# Designing a minibinder against a YgjP-like metallopeptidase domain

A glutamate in an HEXXH motif, the signature of many metallopeptidases, marked the chosen site on the target, a YgjP-like metallopeptidase domain-containing protein. All structures and effects on binding described here were computed, and none came from a laboratory measurement.

Target sequence: MKTLMIFGQNSEVIEQKSDRDSLEFRDNKIFITSYERDPGFLLREFLEDLLYTQLSEIYEEIRGEGKIDVFGNLDFEVVEKIDGRRERIAKLKGNKIIVKLSAVALPKGALKYVIAHEMAHILTKKHTKKFWKIVETIYPEFKAGLRDFMEYGKVASGVL

Starting binder sequence: MDLFDMLEDAIEDDEDVAPEMIEIAIELVYKQSKYGFKYPKKVMKLVKKLLKKQGLSKYLKKR

Here is the predicted structure of the unmutated complex.
Amino acid sequence: MKTLMIFGQNSEVIEQKSDRDSLEFRDNKIFITSYERDPGFLLREFLEDLLYTQLSEIYEEIRGEGKIDVFGNLDFEVVEKIDGRRERIAKLKGNKIIVKLSAVALPKGALKYVIAHEMAHILTKKHTKKFWKIVETIYPEFKAGLRDFMEYGKVASGVL
Amino acid sequence: MDLFDMLEDAIEDDEDVAPEMIEIAIELVYKQSKYGFKYPKKVMKLVKKLLKKQGLSKYLKKR
């Protein structure tokens, strides 16, 4: 039985053969029906889209709260590796937050913390008192998200 | 975003050490000690260095 963690919940991966290539995600189960395409590729495409969509939704939530407006629109890019560093889970580059695909395992509150963390780097580079005040302004409940980030093991710390 | 970089920043400048960084360091020790979480040795070396520098070595004792 193959499993993977999605937004802090274990999901079962079920592979099937059929006359179509598809992927369906429901009830913490991923059903991969493969015909011509590699199941691993189908899964990776799904996880990339799922993470990108969730990051975008969290960012729109932050924008709707009206706490900080340093860019009109931030975008996201989901990648497998950042600068060849195993422990780095996200970075800010221009108006884009680059996020490792493995972050899809994080609970949504931890993802919001990651976004707030990188948004704060728009205003300051170092992790000083100023940095943390900006993070708190963006995400007042950030400490719970940070604790989840530290708790979700290898992915949460970016040190896997 | 990277725990190692965060801890390096905190160690380099005692006057600007954010309380959040101290809370993070204590939490990492707690999770490793209490729940057996395995954090990289280089991260935990910086955690120990930060806590010692701040006079908080009491948090490094085993339960």

The binder had 63 residues, so any higher residue number belongs to the target. Its M1 lay against the motif's H117 and E118, its first helix ran past H127, and its second crossed W132 and M150. Each design was compared with the parent sequence, meaning the best one so far.

## 1. I24L

After the swap I24L, the predicted affinity for the target was lower. In the binder's second helix, isoleucine had rested on target W132, L146 and M150, whereas leucine reached only M150. The binder's P19 contact with K129 and K31 salt bridge to E151 also disappeared. Since the two side chains are isomers, this hydrophobic patch probably preferred the shape of isoleucine, which branches nearer the backbone. The swap was dropped.

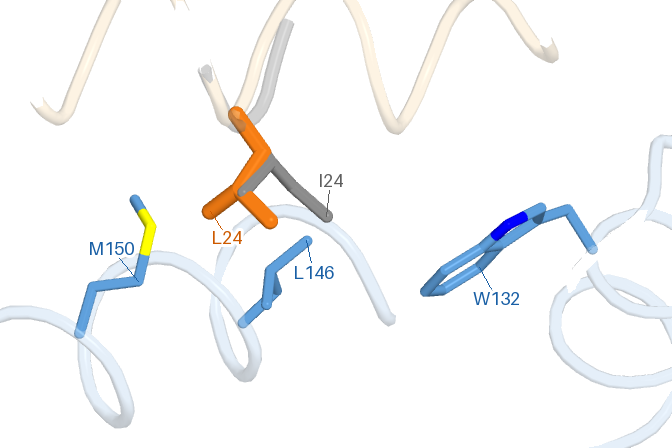
I24L beside target W132, L146 and M150, with the old side chain in gray, the new one in orange and target residues in blue. The close-ups each come from a single predicted structure, whose polar contacts are dashed; the text counts only contacts that most of the models share.

## 2. E20W

Per the model, E20W probably lowered affinity sharply. Glutamate, early in the second helix, had lain against target W132 and F142. Tryptophan might seem a natural partner for those rings, but the variant could not be placed reliably on the target. Excess bulk was a possible cause, though there were no trustworthy contacts to confirm it. The parent sequence stood.

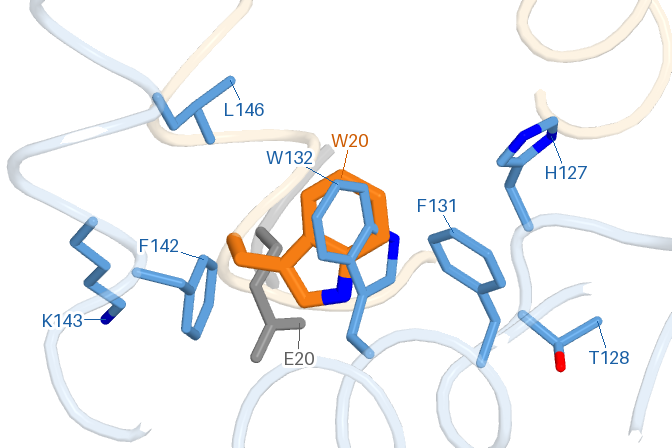
E20W laid onto the earlier design's pose, with target H127, T128, F131, W132, F142, K143 and L146.

## 3. K31A

With K31A, the modelled association seemed to deteriorate. This lysine in the second helix had formed a salt bridge with target E151, and alanine made no lasting contact. Although binder D9 gained packing against H127, shortening the side chain apparently gave up a useful hold on the target. Alanine was not kept.

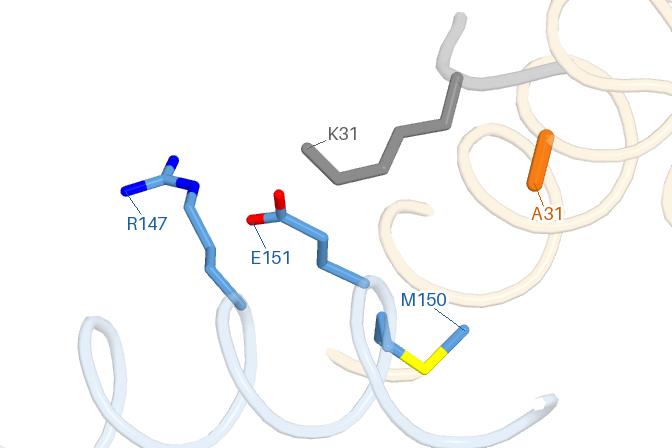
K31A with target R147, M150 and E151.

## 4. Y39E

After Y39E, the computed affinity was much lower. Tyrosine, in the loop following the second helix, had hydrogen-bonded to the backbone of target M150. The glutamate variant gave no dependable binding arrangement. Being shorter and charged, glutamate may have failed to replace that bond or the ring's support for the binder's own fold. The parent sequence was unchanged.

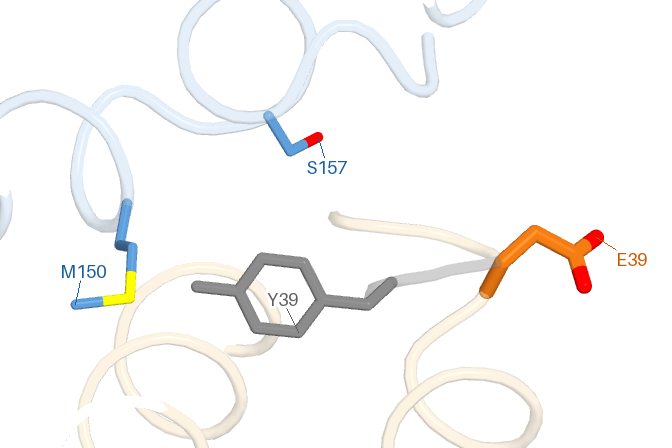
Y39E laid onto the earlier design's pose, with target M150 and S157.

## 5. K31L

Per the model, K31L probably boosted affinity. Leucine surrendered the salt bridge to target E151 but packed against both M150 and E151. Nearby, binder E27 gained packing and a salt bridge with R147, while also approaching the like-charged E151. Together with the alanine result, this suggested that position 31 needed enough length to reach the target, and that nonpolar contact could more than replace an exposed charge pair. This design became the parent sequence.

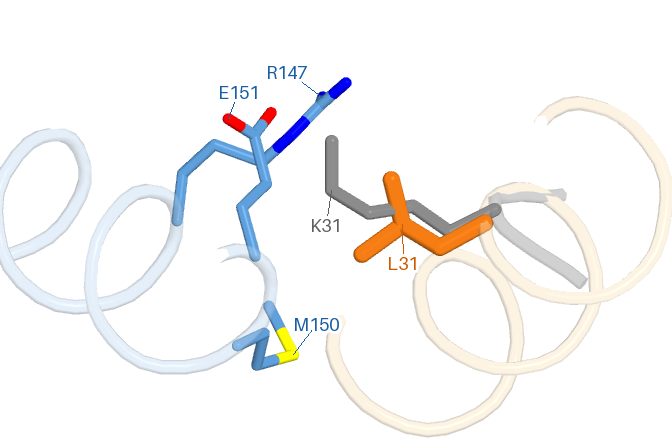
K31L with target R147, M150 and E151.

## 6. V17Q

With V17Q, the predicted association seemed to weaken. Valine, in the loop between the first two helices, only grazed target K129, and glutamine did the same. Binder E27 lost its packing against R147 some distance away, but the local contacts did not explain the outcome. Valine stayed.

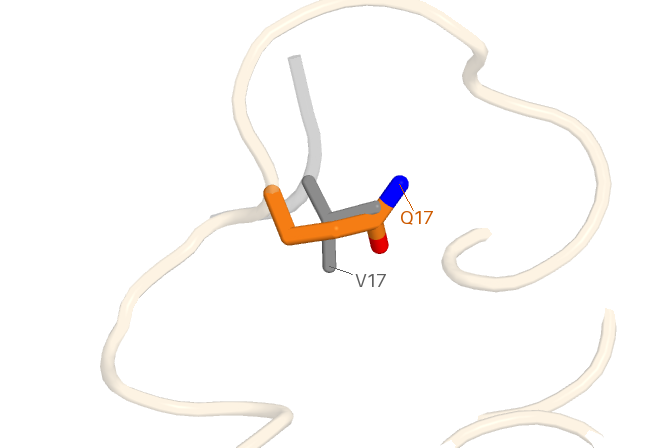
V17Q, with no target residue close enough to be drawn.

## 7. E20W

After E20W, this time alongside L31, the expected affinity was far lower. Where glutamate had lain against target W132 and F142, tryptophan again left the complex without a credible arrangement. The change at position 31 had evidently not made this swap tolerable, and it was discarded.

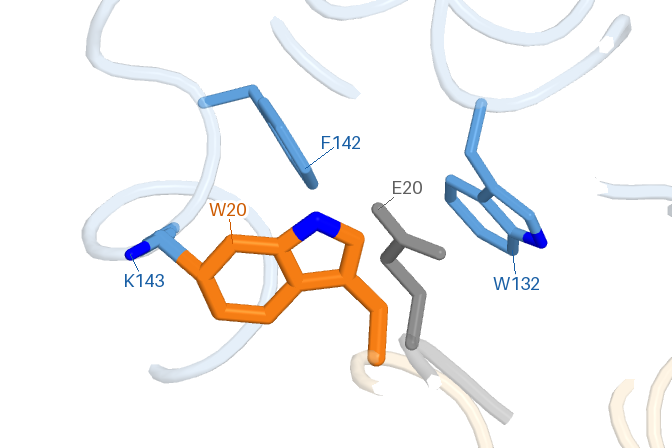
E20W with target W132, F142 and K143.

## 8. V17D

Per the model, V17D probably cut affinity greatly. Aspartate turned a glancing contact with target K129 into a salt bridge. However, the binder's D16 lost its own bridge to that lysine, A18 stopped packing on it, and E27 lost packing against R147. The new charge pair thus merely displaced an existing one. Since both polar replacements fared worse, valine may have helped shape this loop, and it was retained.

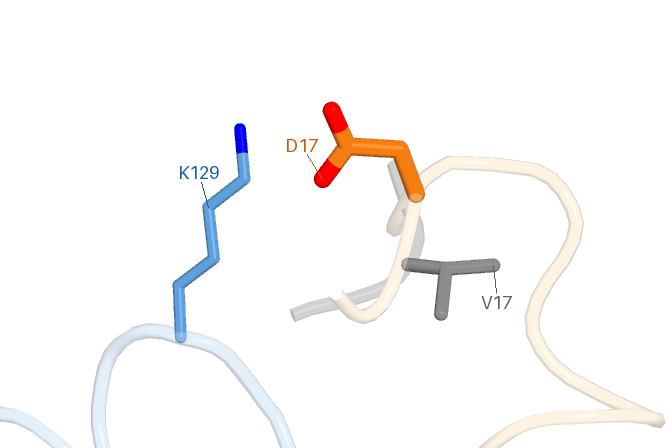
V17D with target K129.

## 9. D2K

With D2K, the computed association seemed to deteriorate. Near the binder's N-terminus, aspartate had formed salt bridges with target R85 and R88, despite lying close to the acidic E87. Lysine only packed against E87. Binder D5 also lost its bridge to R85, and E27 its packing on R147. This arginine-rich target loop appeared to favor a negative partner, so the swap was rejected.

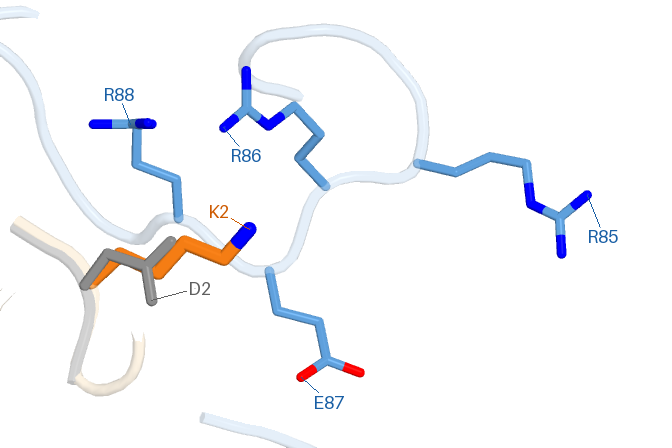
D2K with target R85, R86, E87 and R88.

## 10. F4Y

After F4Y, the predicted affinity was about the same. Phenylalanine in the first helix had brushed target R85, and tyrosine brushed both R85 and E87. At this edge of the interface, the added hydroxyl apparently found little to do. The parent sequence kept phenylalanine.

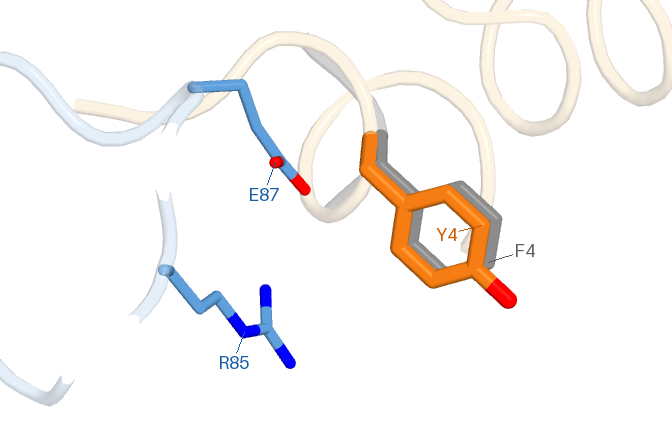
F4Y with target R85 and E87.

## 11. M21N and K38D

Per the model, M21N and K38D together probably lowered affinity. Methionine in the second helix had packed on target W132, whereas asparagine hydrogen-bonded to W132 and the backbone of H127. In the loop beyond that helix, K38 had grazed target K154, and aspartate made no stable contact. Hydrogen bonds must repay the cost of shedding water and may have been a poor trade for nonpolar packing, but the two swaps could not be judged separately. Neither was kept.

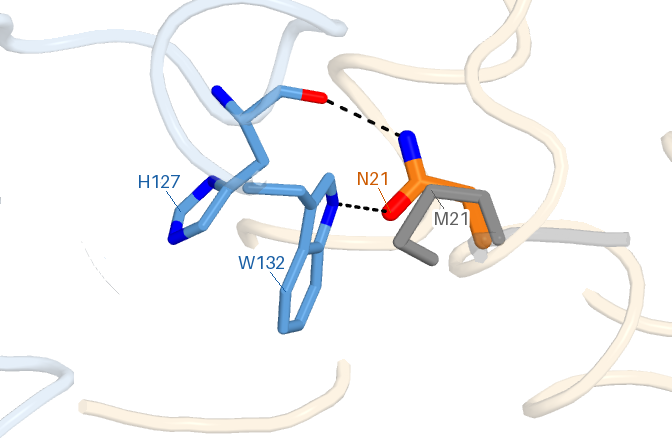
M21N with target H127 and W132.

## 12. F4H and E20K

With F4H and E20K, the modelled association seemed to deteriorate severely. Histidine replaced a faint contact with a hydrogen bond to target R85 and packing on E87. Lysine preserved the contacts with W132 and F142 but brought a positive charge near target K143, and binder E23 lost its salt bridge to that residue. Other packing contacts shifted in both directions. Repulsion at K143 was a plausible cause, although neither swap was tested alone. Both were dropped.

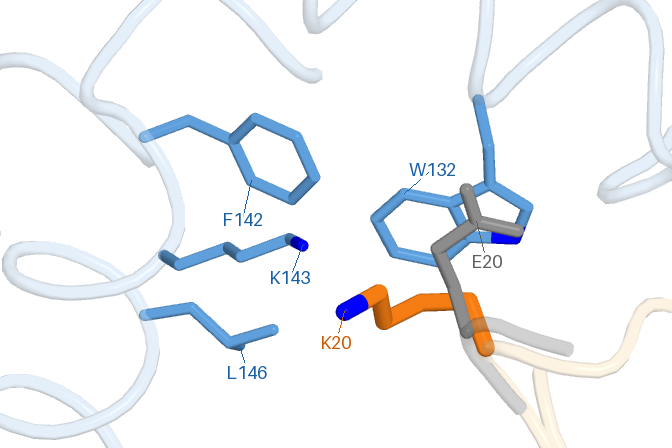
E20K with target W132, F142, K143 and L146.

## 13. F37I

After F37I, the predicted affinity was higher. In the loop following the second helix, both phenylalanine and isoleucine packed against target E151. Binder D2 gained packing on E87 and R88, while M1 lost packing on I89 and E27 lost its hold on R147. The smaller side chain may have let the loop settle better, but these mixed changes offered no clear explanation. This design became the parent sequence.

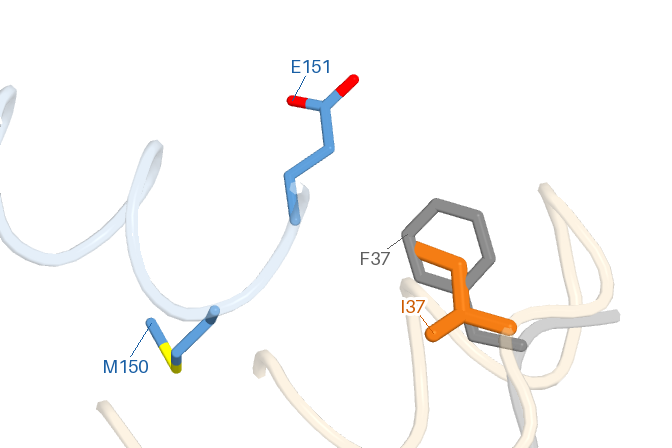
F37I with target M150 and E151.

## 14. E27A

Per the model, E27A probably did not alter affinity appreciably. In the parent sequence, this second-helix glutamate packed on target M150, and alanine preserved the contact. The acidic group, whose bridge to R147 had already gone, thus seemed dispensable here. With no clear gain, the swap was not adopted.

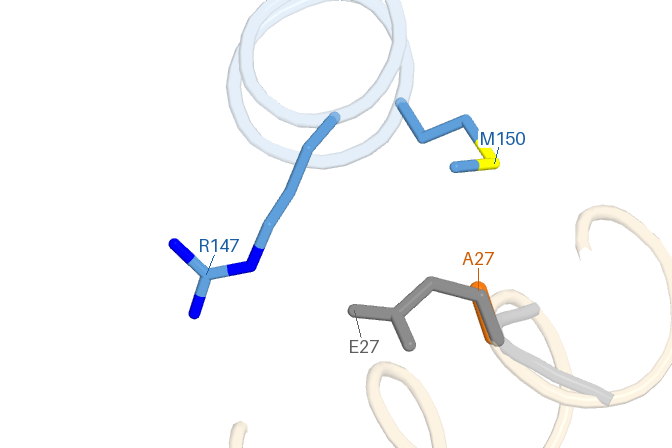
E27A with target R147 and M150.

## 15. E23D

With E23D, the computed association seemed to hold. Glutamate in the second helix had formed a salt bridge with target K143, which the shorter aspartate did not maintain. Elsewhere, binder M1 regained packing on I89. Either the bridge was worth little or that gain offset it. The parent sequence remained as it was.

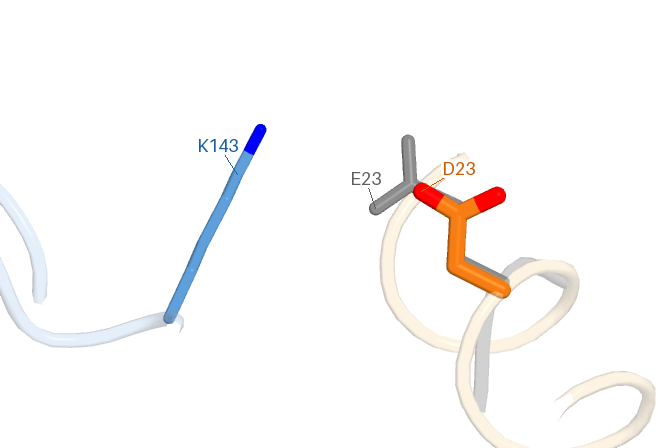
E23D with target K143.

## 16. A18S

After A18S, the expected affinity was lower. Alanine, in the loop before the second helix, had packed on target K129. Serine kept that contact and added a hydrogen bond to W132, while binder E27 recovered its packing and salt bridge with R147. These gains did not account for the decline, though a hydroxyl may have been costly to shelter beside the tryptophan. Alanine stayed.

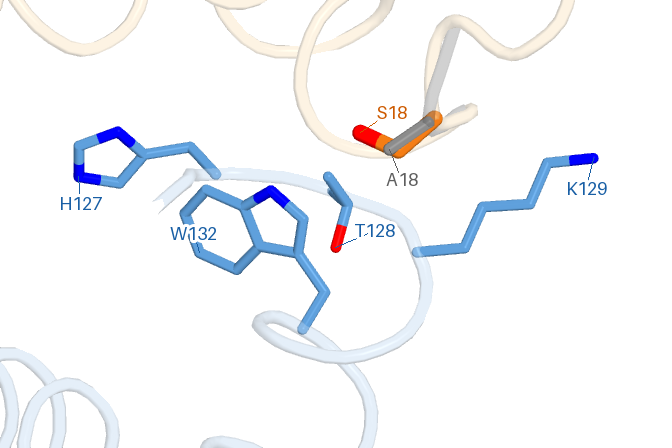
A18S with target H127, T128, K129 and W132.

## 17. D16N and Y35K

Per the model, D16N and Y35K together probably boosted affinity. In the first interhelical loop, aspartate had packed and formed a salt bridge with target K129, which asparagine only skimmed. At the end of the second helix, tyrosine had made no persistent contact, whereas lysine formed a salt bridge with target E151. Binder A18 also gained packing on W132, and L31 on E151. The new bridge and packing may have outweighed the lost bridge, but neither swap could be credited alone. Both were carried forward.

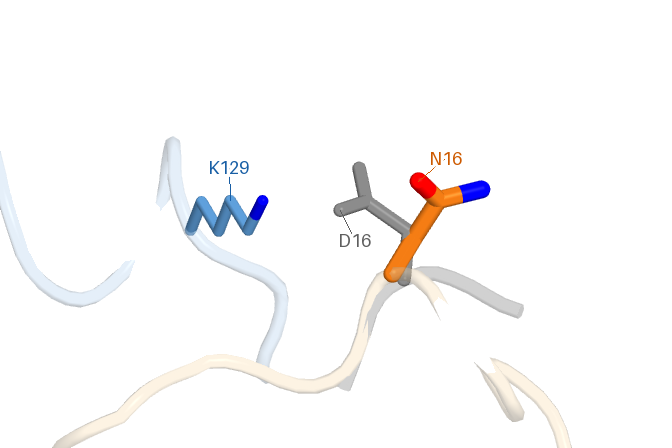
D16N with target K129.

## The final design

Design 17 was the best overall. It carried D16N, K31L, Y35K and F37I, had a confidently modelled interface, and was predicted to bind far better than the starting design.

Final binder sequence: MDLFDMLEDAIEDDENVAPEMIEIAIELVYLQSKKGIKYPKKVMKLVKKLLKKQGLSKYLKKR

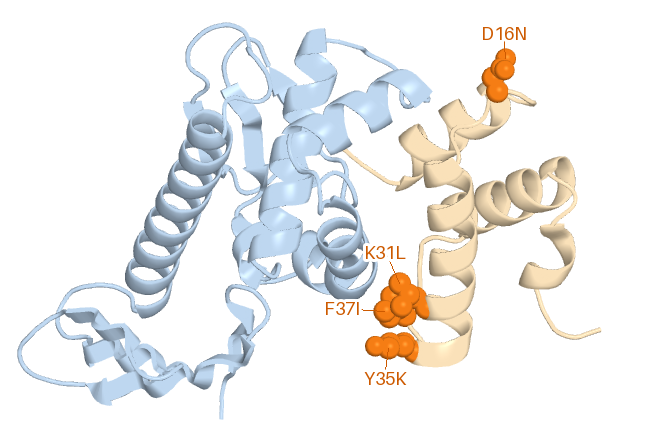
The whole final complex, with the target in pale blue, the binder in pale orange and side chains that differ from the start as orange spheres.

## What this target wants from a binder

The predictions favored a nonpolar core bordered by complementary charges. Binder M1 paired its backbone with target I89 and A90 and lay against Y113, V114, H117 and F149, while M6 and D9 engaged H127, although none of these binder positions was varied. The target surface from W132 to M150 was covered by A18, M21, I24, L28 and L31. Here the model preferred alanine to serine at 18, isoleucine to leucine at 24, and leucine to lysine or alanine at 31.

Around that core, the predictions favored an acid at position 2 facing the target's arginines, valine at 17, glutamate at 20, isoleucine at 37, and tyrosine at 39 reaching the backbone of M150. Lysine at 35, facing E151, was favored in combination with asparagine at 16. Positions 4, 23 and 27 each tolerated a modest change when it was made alone.

The predictions argued against tryptophan at 20, a positive charge at 2, polar replacements at 17, glutamate at 39 and, less certainly, lysine near target K143. An added hydrogen bond or salt bridge was no guarantee of better predicted binding, especially where it displaced an existing contact.